# Mutating an antibody Fv against holo-[acyl-carrier-protein] synthase

The target was holo-[acyl-carrier-protein] synthase: MIVGIGVDLCDARRIESSMERFTARFLDRIYTPGEQSHAQAAARPALSFAKRFAAKEAVAKAMGTGVRGFFFTDIEVVSGHLGKPHVILHGGAAELLRGLLPEGKTAHIHLSLSDEDPYATAYAVIEAI

The starting Fv, with VH and VL each numbered sequentially, was: VH: QVQLQESGPGLVKPSETLSLTCTVSGFSIRSYAWHWVRQAPGKGLEWLGVIIGDGSSRYNTPFTSRLTISVDTSKNQFSLKLSSVTAADTAVYYCARTQLGYFDHWGQGTLVTVSS VL: EIVLTQSPDFQSVTPKEKVTITCRASQSISIYLHWYQQKPDQSPKLLIKHASKLESGIPSRFSGSGSGTDFTLTINSLEAEDAATYYCQQGYSGPLTFGQGTKLEIK

Folding the sequences together gives this model.
Amino acid sequence: MIVGIGVDLCDARRIESSMERFTARFLDRIYTPGEQSHAQAAARPALSFAKRFAAKEAVAKAMGTGVRGFFFTDIEVVSGHLGKPHVILHGGAAELLRGLLPEGKTAHIHLSLSDEDPYATAYAVIEAI
Amino acid sequence: QVQLQESGPGLVKPSETLSLTCTVSGFSIRSYAWHWVRQAPGKGLEWLGVIIGDGSSRYNTPFTSRLTISVDTSKNQFSLKLSSVTAADTAVYYCARTQLGYFDHWGQGTLVTVSS
Amino acid sequence: EIVLTQSPDFQSVTPKEKVTITCRASQSISIYLHWYQQKPDQSPKLLIKHASKLESGIPSRFSGSGSGTDFTLTINSLEAEDAATYYCQQGYSGPLTFGQGTKLEIK
Repeated sequence: MIVGIGVDLCDARRIESSMERFTARFLDRIYTPGEQSHAQAAARPALSFAKRFAAKEAVAKAMGTGVRGFFFTDIEVVSGHLGKPHVILHGGAAELLRGLLPEGKTAHIHLSLSDEDPYATAYAVIEAI
Repeated sequence: QVQLQESGPGLVKPSETLSLTCTVSGFSIRSYAWHWVRQAPGKGLEWLGVIIGDGSSRYNTPFTSRLTISVDTSKNQFSLKLSSVTAADTAVYYCARTQLGYFDHWGQGTLVTVSS
Repeated sequence: EIVLTQSPDFQSVTPKEKVTITCRASQSISIYLHWYQQKPDQSPKLLIKHASKLESGIPSRFSGSGSGTDFTLTINSLEAEDAATYYCQQGYSGPLTFGQGTKLEIK
């Protein structure tokens, strides 16, 4: 059963501007240490941050709330097998998702990312199974 | 306060492996990205590669067959091994940290000489 | 690979003068151009990040400007301790690359 879908488009130049205006505190509010390390080490760091931002927004849209009642860091984007992205939910985001599921079901979050410099996009599907 | 310090042998014989360790203090290496950069005597700076806390790494293209960068998060250290060295690998080797593509902290540098 | 070309390679300068060093990128790198100072037998020291943002603890006589492909480091009233080699570095895309360096000497 599909619980929800979400899509987001992020301009990497907005990440660049936010870093300039709000410094390292911006990154700490949005990204986990692991996400920051991964993005900082990527071939195009600002675009890597933009992909993760778009992913967090897409997942939050798929839950139907946007990022409300939990932190951006509660939605963690990680690399899996063959570099395939997936999501780990923490804290308030994990609690919110459990509340959306029918009894006895578990959630699978499907994530796809794409980019065309300076733009990054993410597509998320939440499935109850 | 973040500090980086290189350690390892200053003299390596041709064809052997150059091995260096960077010890990080004042911050966890689980965050940010950690790099090796070298500078041959009288020459410019050359980026070698990067590693992050989960062991993921990327190397500059000329070094992909000879370079290994590794991390030990329990010791807050990352390391460089460069195999099959020649006199062309004689340089000062720096460990460094980046934030959004700029190097905000550098080690002191250690000279490694490749000589018979 | 993004190539950075600095100009000049070498400049002999008089104290109190204004010094200008340029860095040209082989493609647009937005604002992701950074400047370092290196004195003999020392590690590089960050001066300017993101083209124009002065690093904490760096004297205000240093400034940076530019975006895209053309960038400038300016020293407004050179002091004797500013004799060093200066490098630009791009952080826009891997592999990270440096300019060839500009050596400043005091007359």

All structures and effects on binding described here were computed, and none has been tested by experiment.

Step 1. VH p.Arg30Ser, in CDR-H1, was predicted to be an affinity-reducing mutation. Arg30 had used its backbone to hydrogen-bond to target Ser37. Serine has the same backbone atoms, so that contact did not explain the loss, and the variant could not be placed reliably on the target. The starting Fv remained the working design.

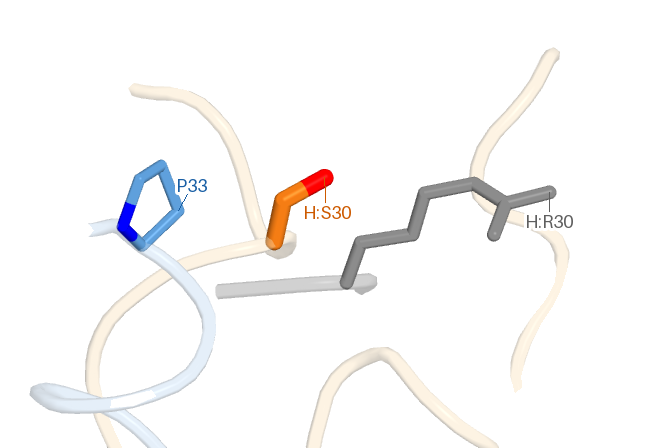
VH p.Arg30Ser near target Pro33, with the old side chain in gray, the new one in orange and the target in blue. Throughout, dashed lines are the polar contacts of just the one model drawn; the description keeps to bonds found in a majority of the models.

Step 2. In CDR-H3, VH p.Leu100Phe lowered the predicted affinity. Leu100 had nestled against target Met19, Pro45 and Phe49, with a hydrogen bond from its backbone to target Gln40. Phenylalanine is also hydrophobic, but its larger, flat ring may have fitted this patch less well. The modeled complex was too uncertain to confirm that, and leucine stayed.

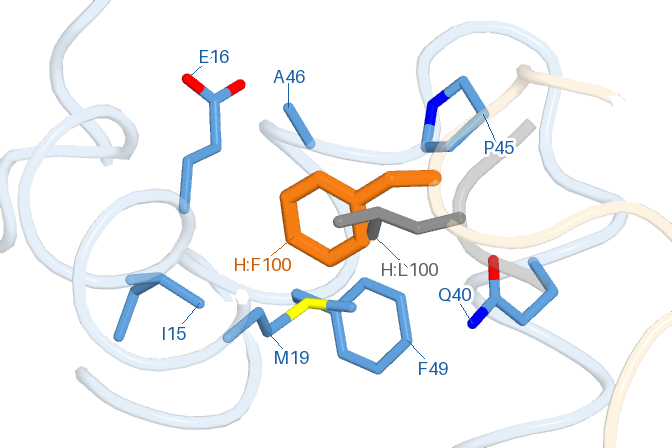
VH p.Leu100Phe among target residues including Met19, Gln40, Pro45 and Phe49.

Step 3. Carrying VH p.Leu100Ser, the binder was expected to bind far worse than the working design. No dependable binding geometry emerged, but a small, polar serine would probably leave bare much of the greasy surface that leucine had covered on target Met19, Pro45 and Phe49. The mutation was dropped.

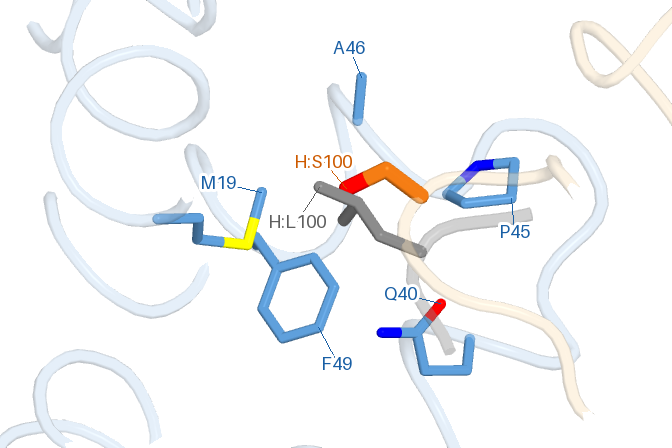
VH p.Leu100Ser with target Met19, Gln40, Pro45, Ala46 and Phe49.

Step 4. VL p.Ser93Asp, in CDR-L3, was modeled as an affinity-reducing change. Ser93 had only grazed target Ala43 and Arg44. A negative charge near an arginine can look attractive, but the variant's position on the target was unresolved, leaving no evidence of a salt bridge and no clear reason for the decline. Serine was retained.

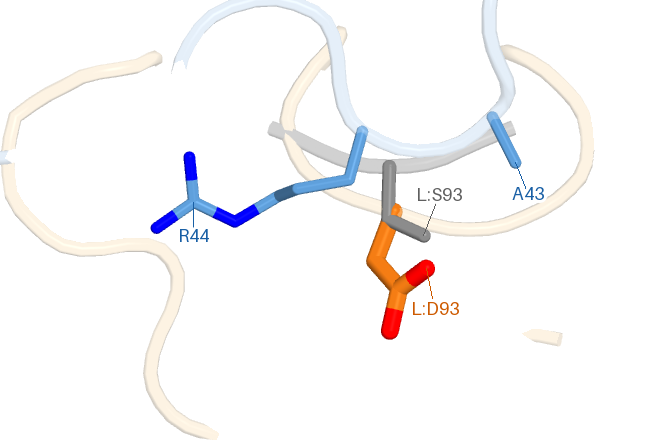
VL p.Ser93Asp, overlaid on the earlier design's pose, beside target Ala43 and Arg44.

Step 5. VH p.Ser31Ile, in CDR-H1, left the computed affinity about the same. Serine had rested against target Pro33, and isoleucine kept that contact while also reaching target Gln36. Touching more of this helix brought no evident benefit, so the working design did not change.

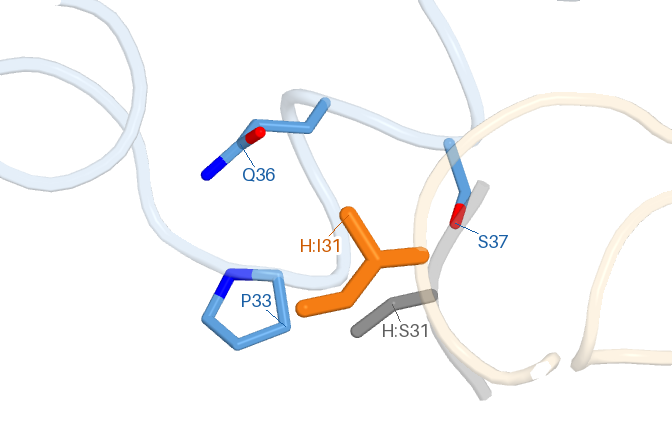
VH p.Ser31Ile alongside target Pro33, Gln36 and Ser37.

Step 6. With VH p.Gln99Tyr in CDR-H3, the binder was predicted to bind far better than the working design. Glutamine had merely brushed target Met19 and Gln40. Tyrosine lay against target Met19 and Leu27 and hydrogen-bonded to the Met19 backbone, suggesting that this site suited a broad nonpolar ring with a polar tip. Target Glu20 also gained contacts with VH Leu100 and VH Tyr102, including a hydrogen bond to the latter. VH Tyr32 lost its backbone hydrogen bond to target Ser37, and VH Leu100 lost touch with target Phe49, but the gains apparently outweighed both. This variant became the working design.

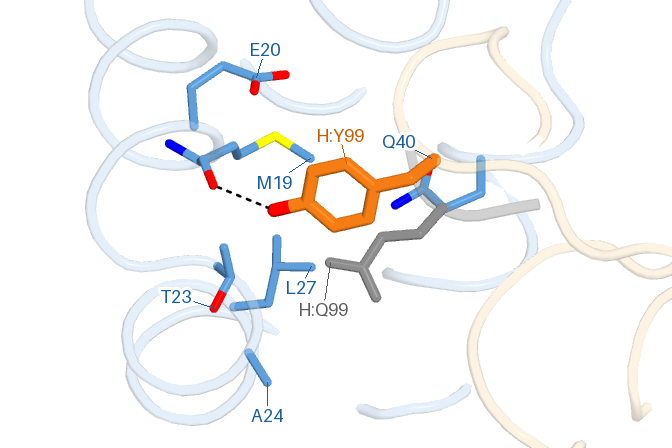
VH p.Gln99Tyr among target residues including Met19, Glu20, Leu27 and Gln40.

Step 7. In the modeled complex, VH p.Tyr32Asn was roughly affinity-neutral. Both side chains leaned on target Gln40, although in the variant VH Tyr102 no longer sat snugly against target Glu20. An aromatic ring seemed dispensable at this CDR-H1 position, but removing it offered no advantage, and tyrosine stayed.

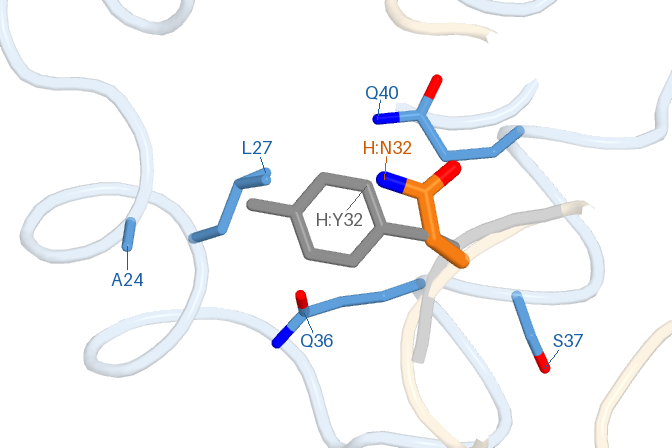
VH p.Tyr32Asn with target Ala24, Leu27, Gln36, Ser37 and Gln40.

Step 8. VH p.Leu100Arg sharply lowered the expected affinity. In the working design, leucine now touched target Glu16, Met19, Glu20 and Ala46, and its backbone still bonded to target Gln40. The glutamates might seem to invite a positive charge, yet the arginine variant gave no trustworthy arrangement on the target. A long, charged side chain was probably a poor substitute for leucine's compact hydrophobic fit, and it was not kept.

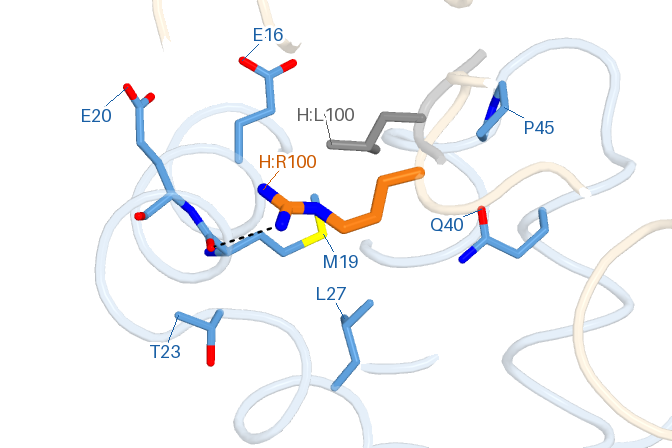
VH p.Leu100Arg among target residues including Glu16, Met19, Glu20 and Gln40.

Step 9. Carrying VH p.Ser31Leu, the binder was computed to bind much like the working design. Ser31 by now lay against target Gln36. Leucine added target Pro33, and neighboring VH Tyr32 picked up target Leu27. As with isoleucine, extra nonpolar contact here made little difference, and the mutation was left behind.

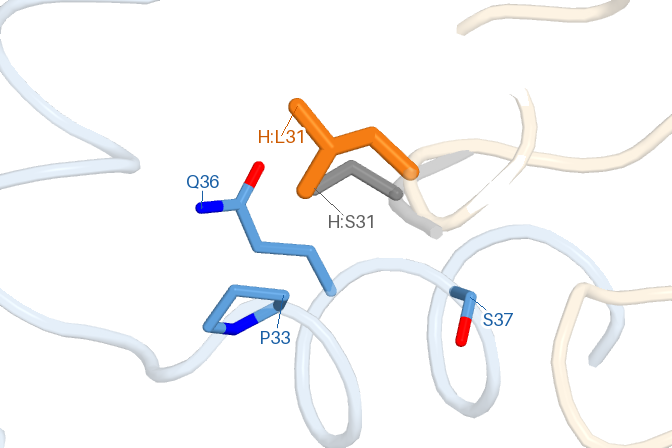
VH p.Ser31Leu beside target Pro33, Gln36 and Ser37.

Step 10. VH p.Ser31Gln was an affinity-reducing mutation in the predictions. Glutamine touched target Pro33 instead of Gln36, while VH Tyr32 again reached target Leu27. Placing a flexible amide at the interface without a hydrogen bond to the target may have carried a cost that isoleucine and leucine avoided, though the contacts alone did not settle this. Serine remained.

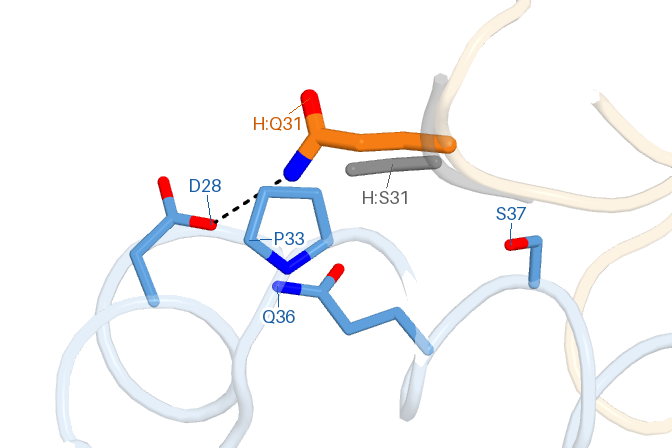
VH p.Ser31Gln with target Asp28, Pro33, Gln36 and Ser37.

Step 11. VH p.Tyr99His cut the modeled affinity steeply. Histidine hydrogen-bonded to target Gln40, but gave up tyrosine's bond to the backbone of target Met19 and its close fit against Met19 and Leu27. Elsewhere, VH Leu100 traded target Glu20 for Phe49, and VL His50 replaced VL Tyr32 in hydrogen-bonding to target Glu16. Like the original glutamine, the smaller, more polar ring seemed unable to fill the site as tyrosine did. Tyr99 was retained.

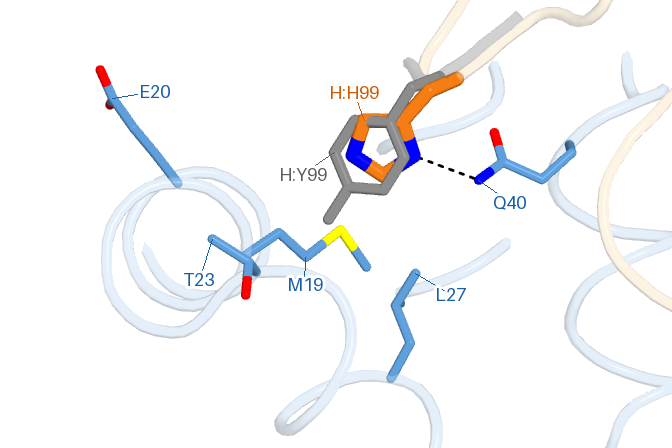
VH p.Tyr99His with target Met19, Glu20, Thr23, Leu27 and Gln40.

Step 12. With VH p.Tyr102Leu in CDR-H3, the binder was expected to bind far worse than the working design. Tyrosine had both pressed against target Glu20 and hydrogen-bonded to it, whereas leucine, which has no hydroxyl to offer a carboxylate, made no lasting contact with the target. Glu20 also lost its contact with VH Leu100 and its salt bridge to VL Lys49, suggesting that Tyr102 supported a wider network. Gains elsewhere, including a backbone-to-backbone hydrogen bond between VL Gly94 and target Ala43, did not compensate, and the mutation was discarded.

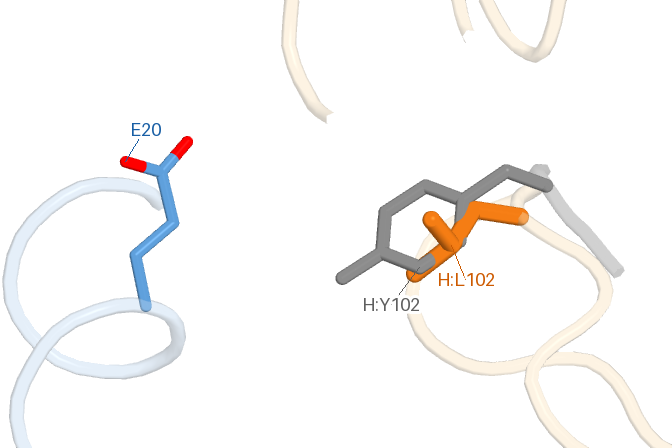
VH p.Tyr102Leu next to target Glu20.

Step 13. VH p.Leu100Phe, this time alongside VH Tyr99, was predicted to be strongly affinity-reducing. Phenylalanine kept the contacts with target Met19 and Ala46 and the backbone bond to Gln40, and reached target Phe49, but left Glu16 and Glu20. VH Tyr99 lost its hydrogen bond to the target's Met19 backbone, and VH Tyr102 let go of target Glu20. Although VL Gly94 again bonded to target Ala43, the bulkier ring appeared to unsettle more valuable interactions in its own loop. Leucine stayed.

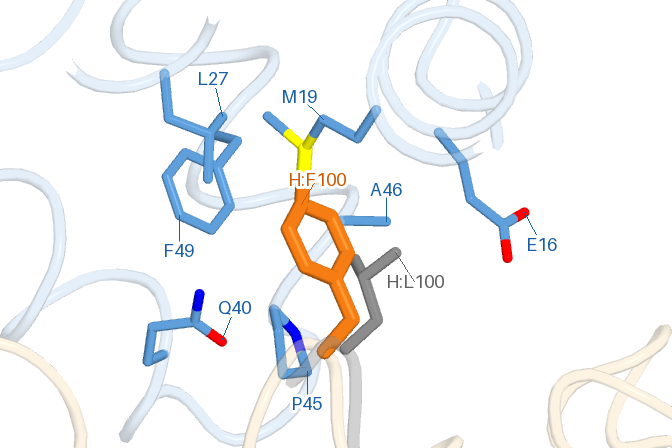
VH p.Leu100Phe among target residues including Glu16, Met19, Gln40, Ala46 and Phe49.

Step 14. In CDR-H2, VH p.Gly53Pro raised the predicted affinity. Glycine had made no consistent contact with the target, while proline settled against target Ser37. In the other chain, VL Lys53 gained a salt bridge to target Glu20. Proline may have helped both by adding contact surface and by stiffening the loop, reducing the cost of ordering it on binding. The mutation was carried forward.

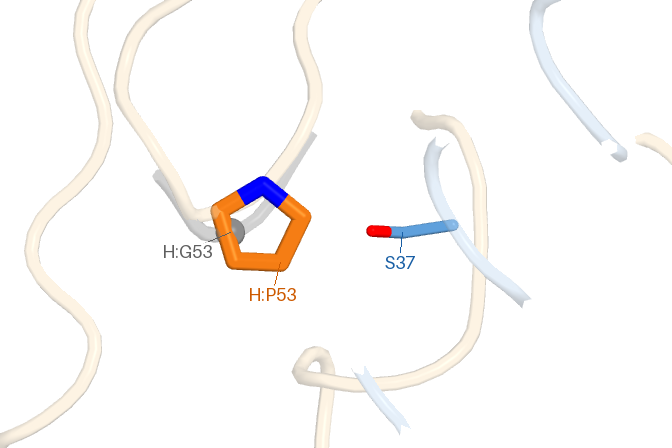
VH p.Gly53Pro next to target Ser37.

The best design overall combined VH p.Gln99Tyr with VH p.Gly53Pro. It had a confidently modeled interface and was predicted to bind far better than the starting Fv.

Its sequence was: VH: QVQLQESGPGLVKPSETLSLTCTVSGFSIRSYAWHWVRQAPGKGLEWLGVIIPDGSSRYNTPFTSRLTISVDTSKNQFSLKLSSVTAADTAVYYCARTYLGYFDHWGQGTLVTVSS VL: EIVLTQSPDFQSVTPKEKVTITCRASQSISIYLHWYQQKPDQSPKLLIKHASKLESGIPSRFSGSGSGTDFTLTINSLEAEDAATYYCQQGYSGPLTFGQGTKLEIK

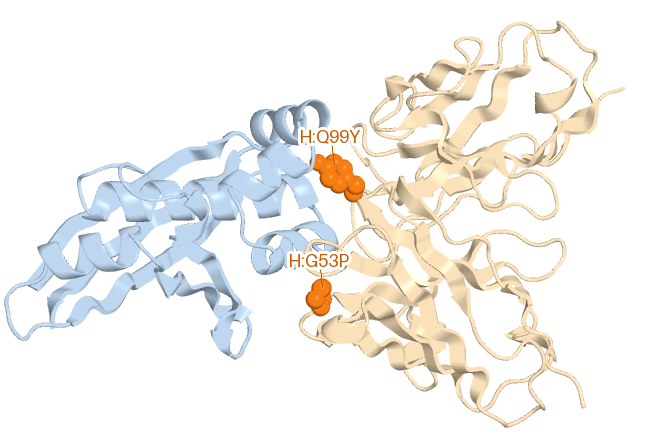
The whole final complex, with the target in pale blue, the binder in pale orange and the side chains of VH Pro53 and VH Tyr99 as orange spheres.

Against this target, the predictions favored a closely fitted CDR-H3. VH position 99 did best with tyrosine, covering target Met19 and Leu27 and bonding to the Met19 backbone. VH position 100 preferred a medium-sized, aliphatic leucine against target Met19 and Ala46, and VH position 102 preferred a tyrosine that could hydrogen-bond to target Glu20. In CDR-H2, proline was favored over glycine at VH position 53, beside target Ser37.

Other modeled contacts were never probed by mutation. VL Lys49, His50 and Lys53 gave target Glu20 positive or polar partners, VL Tyr32 bonded to target Glu16 and Arg44, and VH Ala33, Ile52, Asp54 and Arg58 lined the target helix from Ser37 to Ala41.

The predictions argued against serine, arginine or phenylalanine at VH 100, histidine at VH 99 and leucine at VH 102. They also disfavored serine at VH 30, glutamine at VH 31 and aspartate at VL 93, for less clear reasons. Larger hydrophobic residues at VH 31 and asparagine at VH 32 were tolerated without benefit. Above all, the favored designs preserved the hydrophobic fit around target Met19 together with the polar network around target Glu20.